Designing a minibinder against an HPF/RaiA family protein

The target is a bacterial ribosome-associated protein of the HPF/RaiA family. Its site centers on an exposed β-strand, with the following loop and a neighboring helix.

Target sequence: MQSPLQVDFHGLDPSPAVSYRIERGISHLEKLFPRIIDARVVVEKSHRHQRKGMPYRVRIELNVPGERLVVGREPGLDPAHADVYVAIRDAFAAMERILQDYSRKMRGKVKAHASPVAVGEIARLFPYEGYGFLLTDDQREVYFDANAVLNGNFDHLEVGVRVKFCEELGEKGPQASTVYA

Starting binder, 65 residues: GPVISREQFDEILESLGLDSSKATNIELPEEIDPDDNLLARFEYDGFTYYLKRRDGFYVLIEKNN

In silico complex, binder last:
Amino acid sequence: MQSPLQVDFHGLDPSPAVSYRIERGISHLEKLFPRIIDARVVVEKSHRHQRKGMPYRVRIELNVPGERLVVGREPGLDPAHADVYVAIRDAFAAMERILQDYSRKMRGKVKAHASPVAVGEIARLFPYEGYGFLLTDDQREVYFDANAVLNGNFDHLEVGVRVKFCEELGEKGPQASTVYA
Amino acid sequence: GPVISREQFDEILESLGLDSSKATNIELPEEIDPDDNLLARFEYDGFTYYLKRRDGFYVLIEKNN
Repeated sequence: MQSPLQVDFHGLDPSPAVSYRIERGISHLEKLFPRIIDARVVVEKSHRHQRKGMPYRVRIELNVPGERLVVGREPGLDPAHADVYVAIRDAFAAMERILQDYSRKMRGKVKAHASPVAVGEIARLFPYEGYGFLLTDDQREVYFDANAVLNGNFDHLEVGVRVKFCEELGEKGPQASTVYA
Repeated sequence: GPVISREQFDEILESLGLDSSKATNIELPEEIDPDDNLLARFEYDGFTYYLKRRDGFYVLIEKNN
């Protein structure tokens, strides 16, 4: 699935060839990280400094679940970036490394969720469908999937049993990430 | 003193497309952790941002809560 992409040019005329290279770069990142929401890439050539042959700078902005990631070239003495395609390549390599770190962190967050442990009572169970609802002391219902119950103990739960759990915000509202049974 | 000055912080933010005058609660570490390279932590438009430096690039990470 192709994410929305905006390409902006500052200090130079728009270039279809440059835009195409950037599209390919985004498509490559999408292949590796399918959950990219949208992207913006800015290609800049500044004429404000009195130095000859100012390099191109490429900024990449990605929205991903839970974060927005931006990389930008530190002002520099890298003469290879007088070539806009080298500047593009290097910016995308930097973003790929950041996305690798993001991916590792997201896997760790799912496994090591550190939300405060709360207490709730089993209010409803749907054994064939494999889910249920907790009722908290402040009278909120919290959804949980059978897979959230540690040690496969979902089948041993009964309505009215008090359990400890960790809450998170899910796609359809609050849900339990872990139920200690 | 801090690893980057307040003036450098402002210039970096502008180069990354942010309005530096909108940054609040700015924390500028006085030493760099070689494993983290954190240059600043600040709030901007209600989000927490981490500014890092990595292999000739500045990196901004915005956290949603």

The binder's third strand pairs with the target's backbone: binder Tyr58, Leu60, Glu62 and Asn64 hydrogen-bond to target Gly72, Val70, Arg68 and Gly66, respectively. All structures and outcomes here come from a structure prediction model, and real binding may differ. Each trial makes one replacement in the binder and is compared with the working design, the best so far.

1. Leu60→Phe changes a third-strand residue that packs against target Val70 and pairs with its backbone. The variant is a poorer predicted binder. The model cannot place it confidently, so its contacts are unknown; the ring may be too bulky here.

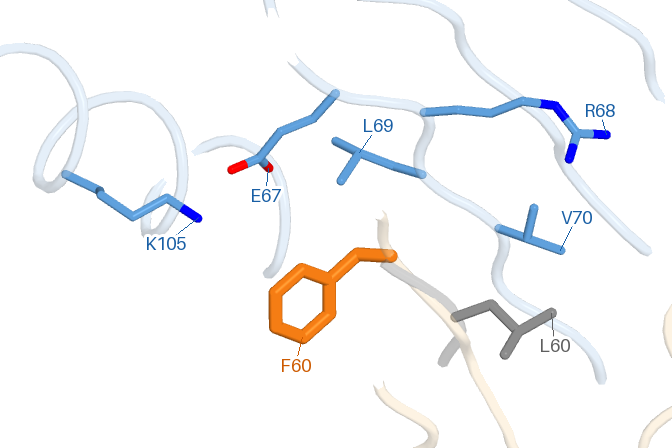
Leu60→Phe overlaid on the earlier pose near target Leu69 and Val70, with the old side chain gray, the new one orange and target residues blue. Dashes in these pictures mark polar contacts in a single prediction; the text follows the consensus of the predictions, so the two can differ.

2. Gly17→Val adds a side chain at a loop position that only grazes target Arg59. This gives a poorer predicted binder, with no reliable pose. Glycine allows backbone angles that valine resists, so the loop may be strained.

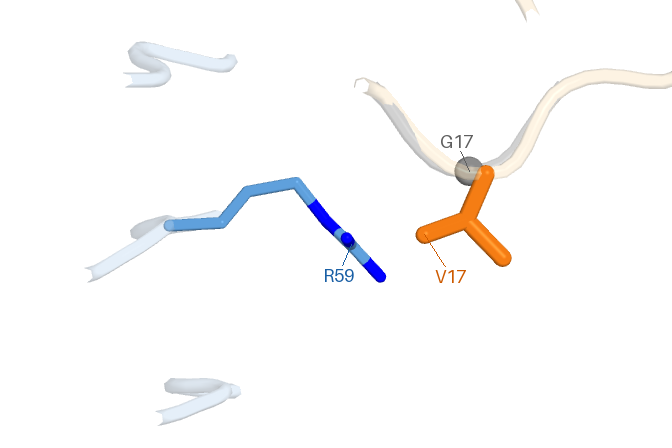
Gly17→Val overlaid on the earlier pose beside target Arg59.

3. Arg54→Asp reverses a second-strand charge. The arginine packs on target Ile98 and forms a salt bridge with Asp101, but lies near the positive Arg97. The result is a better predicted binder and becomes the working design. Asp54 forms a salt bridge with target Arg97, and turning repulsion into attraction probably outweighs losing the Asp101 bridge.

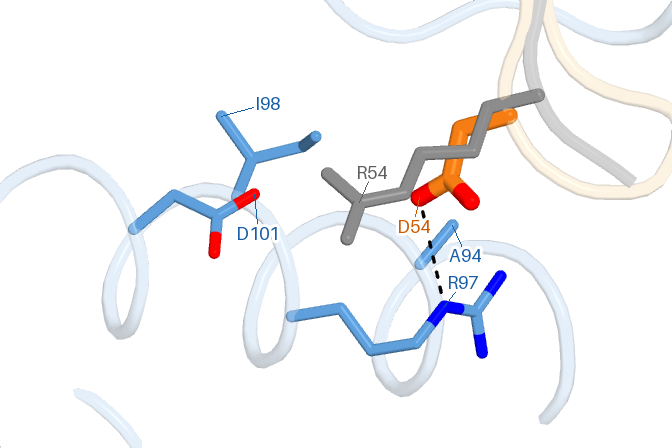
Arg54→Asp with target Arg97, Ile98 and Asp101.

4. Asn64→Asp puts a charge on the loop residue after the third strand, which rests on target Gly66 and bonds to its backbone. It makes a poorer predicted binder. Both interactions survive, so the contacts do not explain the loss.

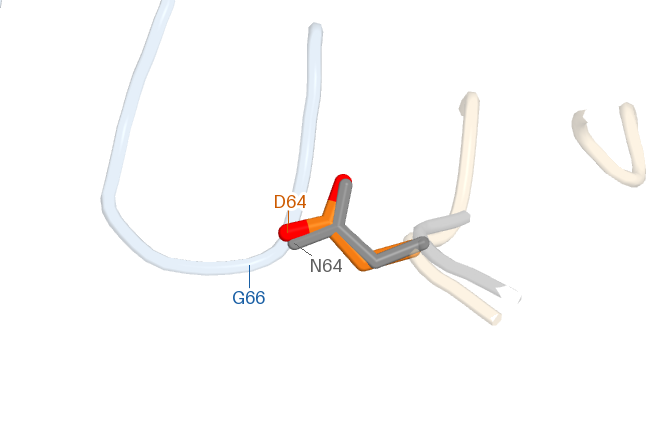
Asn64→Asp beside target Gly66.

5. Ile61→Leu moves the branch point of a third-strand side chain that packs on target Glu67 and Leu69. The design is a far poorer predicted binder, and its placement becomes uncertain. Isoleucine branches at the β-carbon, which favors strands, and its shape may also fit this surface better.

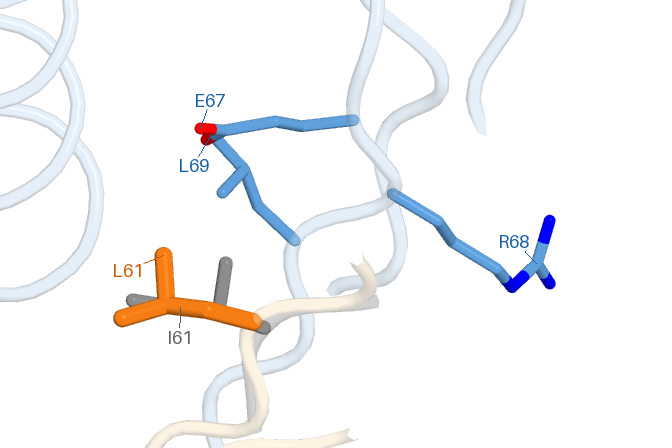
Ile61→Leu overlaid on the earlier pose near target Glu67, Arg68 and Leu69.

6. Glu62→Arg reverses the charge of a third-strand residue that lies against target Arg68 and pairs with its backbone. This is a far better predicted binder, and it is carried forward alongside Asp54. Arg62 keeps both interactions, now beside a like charge. Elsewhere, binder Asn64 gains packing on target Glu67, while binder Leu60 stops packing on target Val70. Arginines can stack, and the strand may settle differently, but the contacts do not clearly account for the gain.

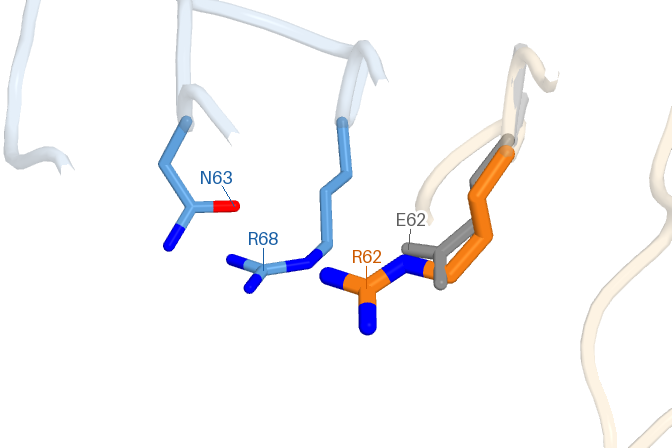
Glu62→Arg with target Asn63 and Arg68.

7. Arg53→Ser shortens a second-strand residue that packs on target Glu74 and forms a salt bridge with it. A poorer predicted binder results. Serine makes no lasting target contact, suggesting that arginine's reach and charge are useful here.

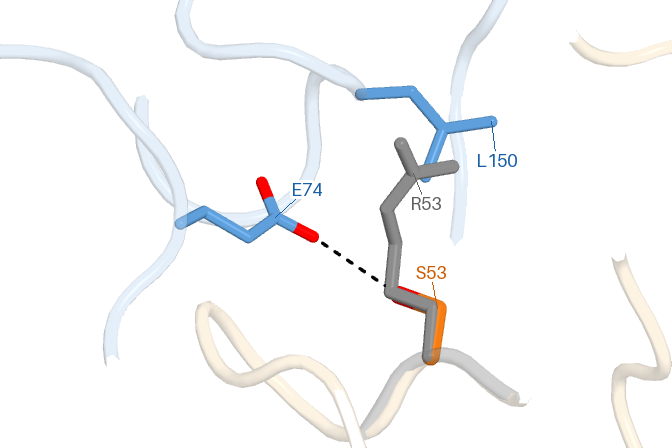
Arg53→Ser with target Glu74 and Leu150, the old binder overlaid on the new pose.

8. Lys63→Ala trims a third-strand residue that packs on target Glu67 and forms a salt bridge with it, though near the positive Lys105. The variant is a poorer predicted binder. Alanine only brushes target Gly66, and binder Ser15 loses a backbone hydrogen bond to target Arg59. The Glu67 interaction seems to be worth more than relief from Lys105.

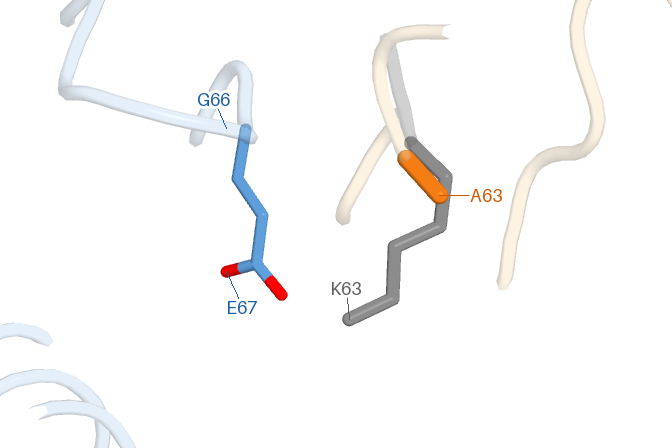
Lys63→Ala with target Gly66 and Glu67, the old binder overlaid on the new pose.

9. Asn64→Tyr enlarges the residue that bonds to target Gly66 and now packs on both Gly66 and Glu67. It yields a far poorer predicted binder. Tyrosine keeps these contacts and adds a hydrogen bond to target Asn63, so the loss has no evident cause. An added contact need not improve a design.

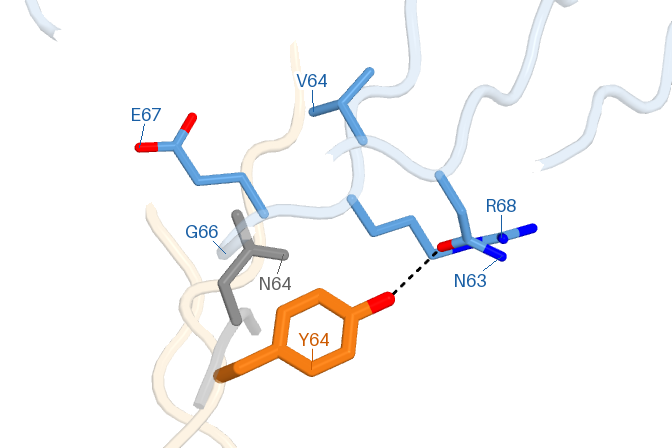
Asn64→Tyr with target Asn63, Gly66 and Glu67.

10. Leu60→Pro alters a residue whose remaining target contact is its backbone pairing with Val70. The outcome is a far poorer predicted binder with no dependable pose. Proline lacks an amide hydrogen and bends strands, so it probably disrupts the pairing.

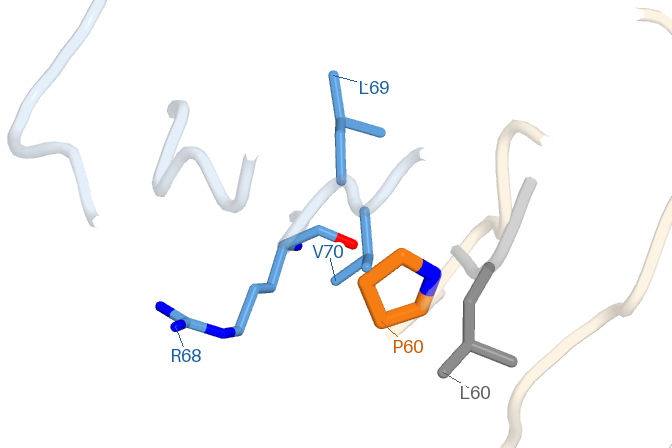
Leu60→Pro overlaid on the earlier pose near target Arg68, Leu69 and Val70.

11. Asn64→Ser places a smaller polar group where asparagine meets target Gly66 and Glu67. This makes a poorer predicted binder. Serine keeps the Gly66 contacts and adds a side-chain hydrogen bond to that backbone, but loses the Glu67 packing. That loss cannot be the general explanation here, since tyrosine keeps the packing and fares worse.

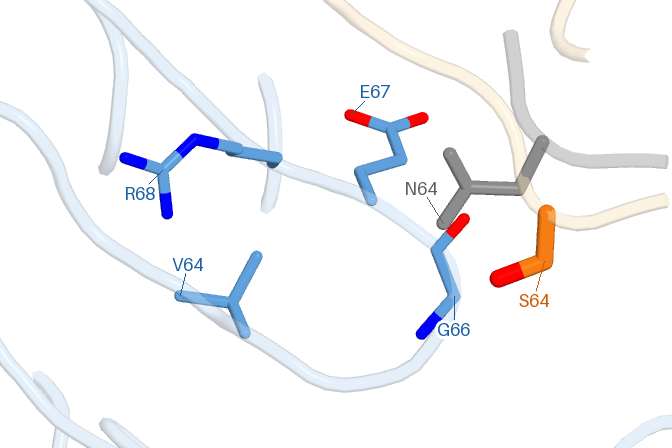
Asn64→Ser with target Gly66, Glu67 and Arg68.

12. Asn64→Gln lengthens the amide side chain lying against target Gly66 and Glu67 by one carbon. The design is a far poorer predicted binder. Glutamine holds the Gly66 contacts but no longer packs on Glu67. Taken together, the variants suggest that asparagine's particular size and neutral amide suit this strand end.

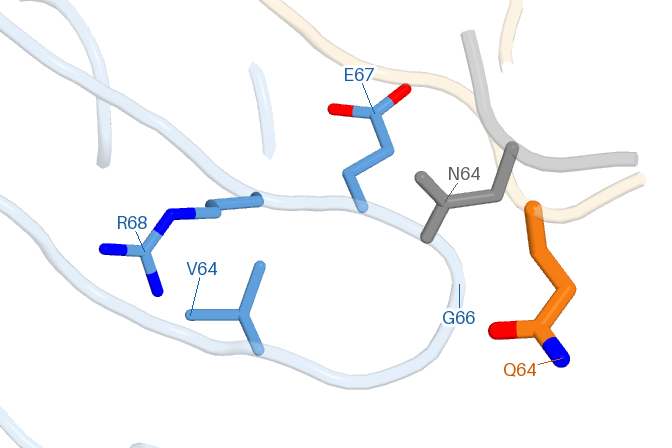
Asn64→Gln with target Gly66, Glu67 and Arg68.

13. Leu60→Val puts a shorter, β-branched side chain on the residue paired with target Val70. The variant is a poorer predicted binder. The pairing persists and binder Leu16 gains packing on target Gly72, leaving the loss unexplained by contacts. Since phenylalanine and proline also fall short, leucine may best fit its surroundings within the binder.

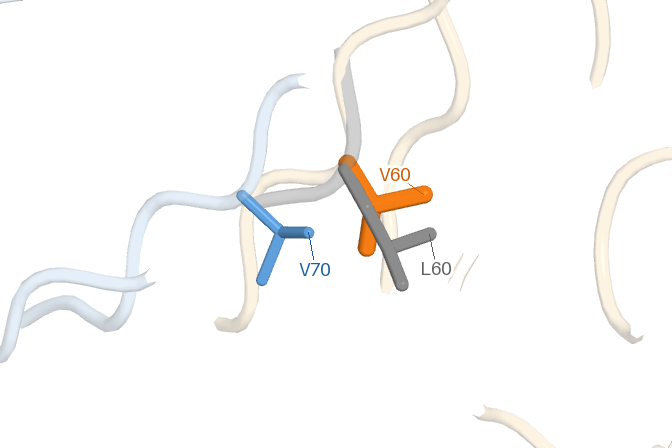
Leu60→Val beside target Val70.

14. Asp55→Arg reverses the charge of a loop residue that, in the working design, only skims target Arg73 and Arg97. It is about as good a predicted binder, and Asp55 stays. Arg55 packs against target Arg97, and the added packing may offset the repulsion between them.

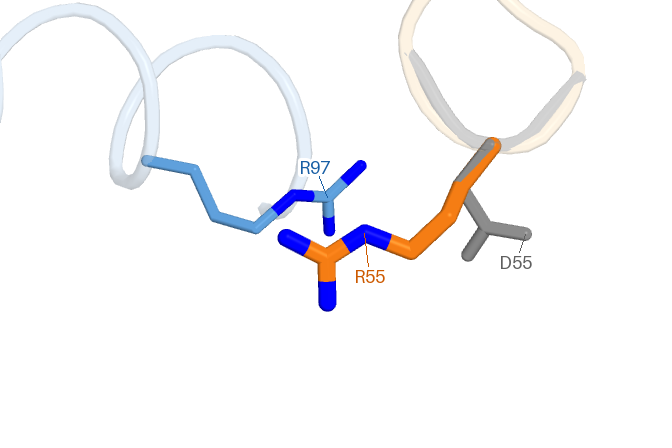
Asp55→Arg beside target Arg97, the old binder overlaid on the new pose.

15. Asp55→Pro stiffens the same loop position, lightly in contact with target Arg73 and Arg97. This gives a poorer predicted binder. Proline just reaches Arg97; binder Phe57 gains packing on target Val71, and binder Ser15 loses its bond to target Arg59. Because arginine is tolerated, backbone restriction is a likelier cause than the lost negative charge.

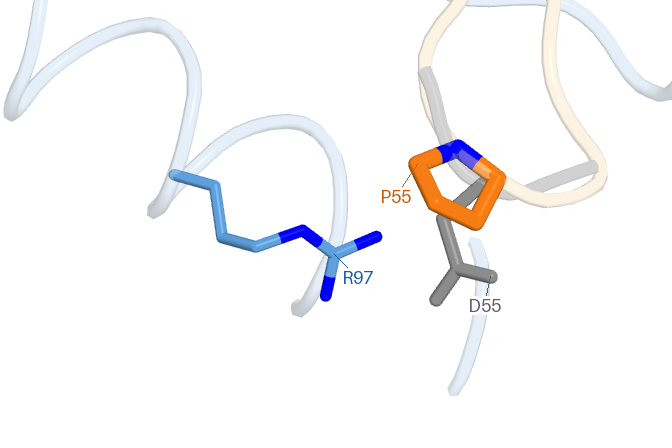
Asp55→Pro beside target Arg97.

16. Phe57→Ile removes a third-strand ring lodged between the target's strand, at Gly72 and Arg73, and its helix, at Asp90, Ala91 and Ala94. The result is a far poorer predicted binder. Isoleucine touches target Val71, Arg73 and Ala94 but loses Gly72, Asp90 and Ala91. It probably cannot fill this groove as the broad ring does.

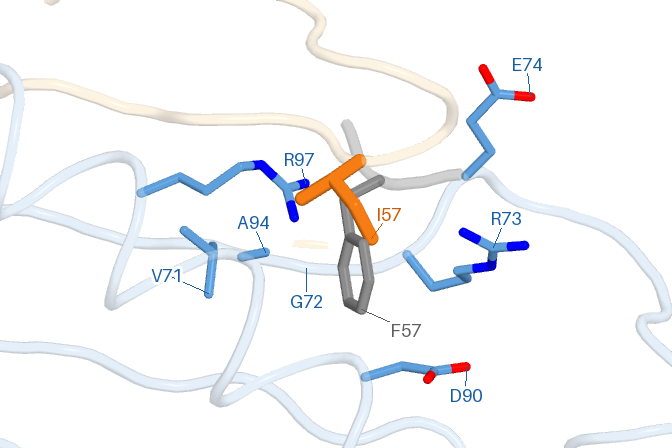
Phe57→Ile with target Val71, Gly72, Arg73, Asp90 and Ala94.

17. Tyr58→Phe removes the hydroxyl from a third-strand residue that pairs with target Gly72 and packs on Glu74 and Pro75. The variant is neither a better nor a poorer predicted binder, and Tyr58 stays. These contacts remain, while binder Lys63 comes near the positive target Lys109. The ring appears to matter more than its hydroxyl.

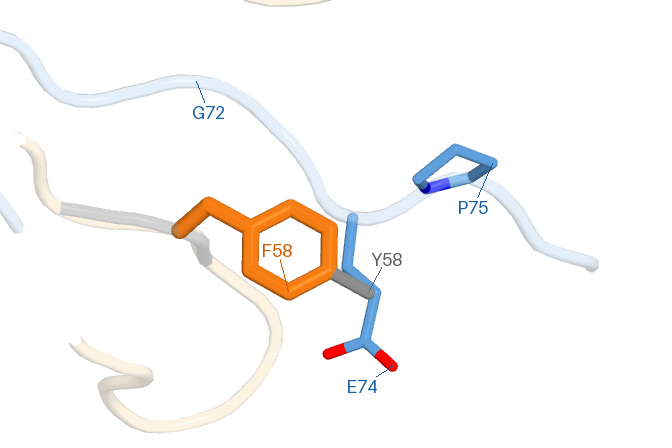
Tyr58→Phe with target Gly72, Glu74 and Pro75, the old binder overlaid on the new pose.

The best design carries Arg54→Asp/Glu62→Arg. It is a far better predicted binder than the start, with a confidently modelled interface.

Final sequence: GPVISREQFDEILESLGLDSSKATNIELPEEIDPDDNLLARFEYDGFTYYLKRDDGFYVLIRKNN

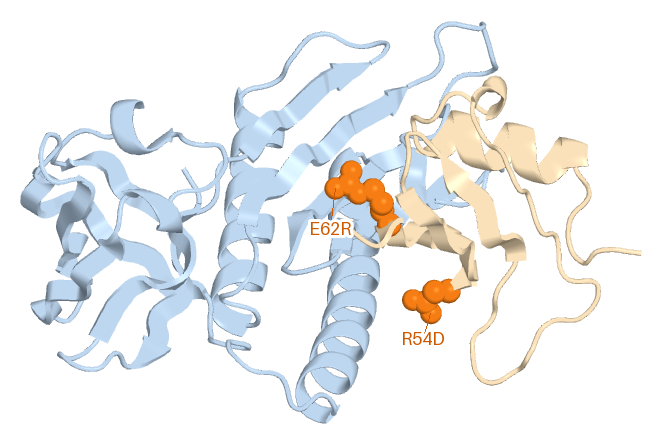
The final complex, with the target pale blue, the binder pale orange and the replaced side chains as orange spheres.

Against this target, the predictions favor an unbroken binder strand paired with target Gly66, Arg68, Val70 and Gly72. Along it, they favor an aromatic ring at binder position 57 to fill the groove beside target Ala94, and either tyrosine or phenylalanine at 58 against target Pro75. Binder Val59 packs on target Val71 and Ile98 but is untested. Leucine at 60, isoleucine at 61 and asparagine at 64 each outperform the alternatives tried, even close relatives.

The favored charges are binder Arg53 facing target Glu74, binder Asp54 facing target Arg97, and binder Lys63 facing target Glu67. Binder Arg62 is strongly favored beside target Arg68, a warning against choosing by charge alone, while position 55 accepts either aspartate or arginine. The predictions argue against proline at binder positions 55 and 60, valine in place of Gly17, and trimming the side chains at 53, 57 and 63.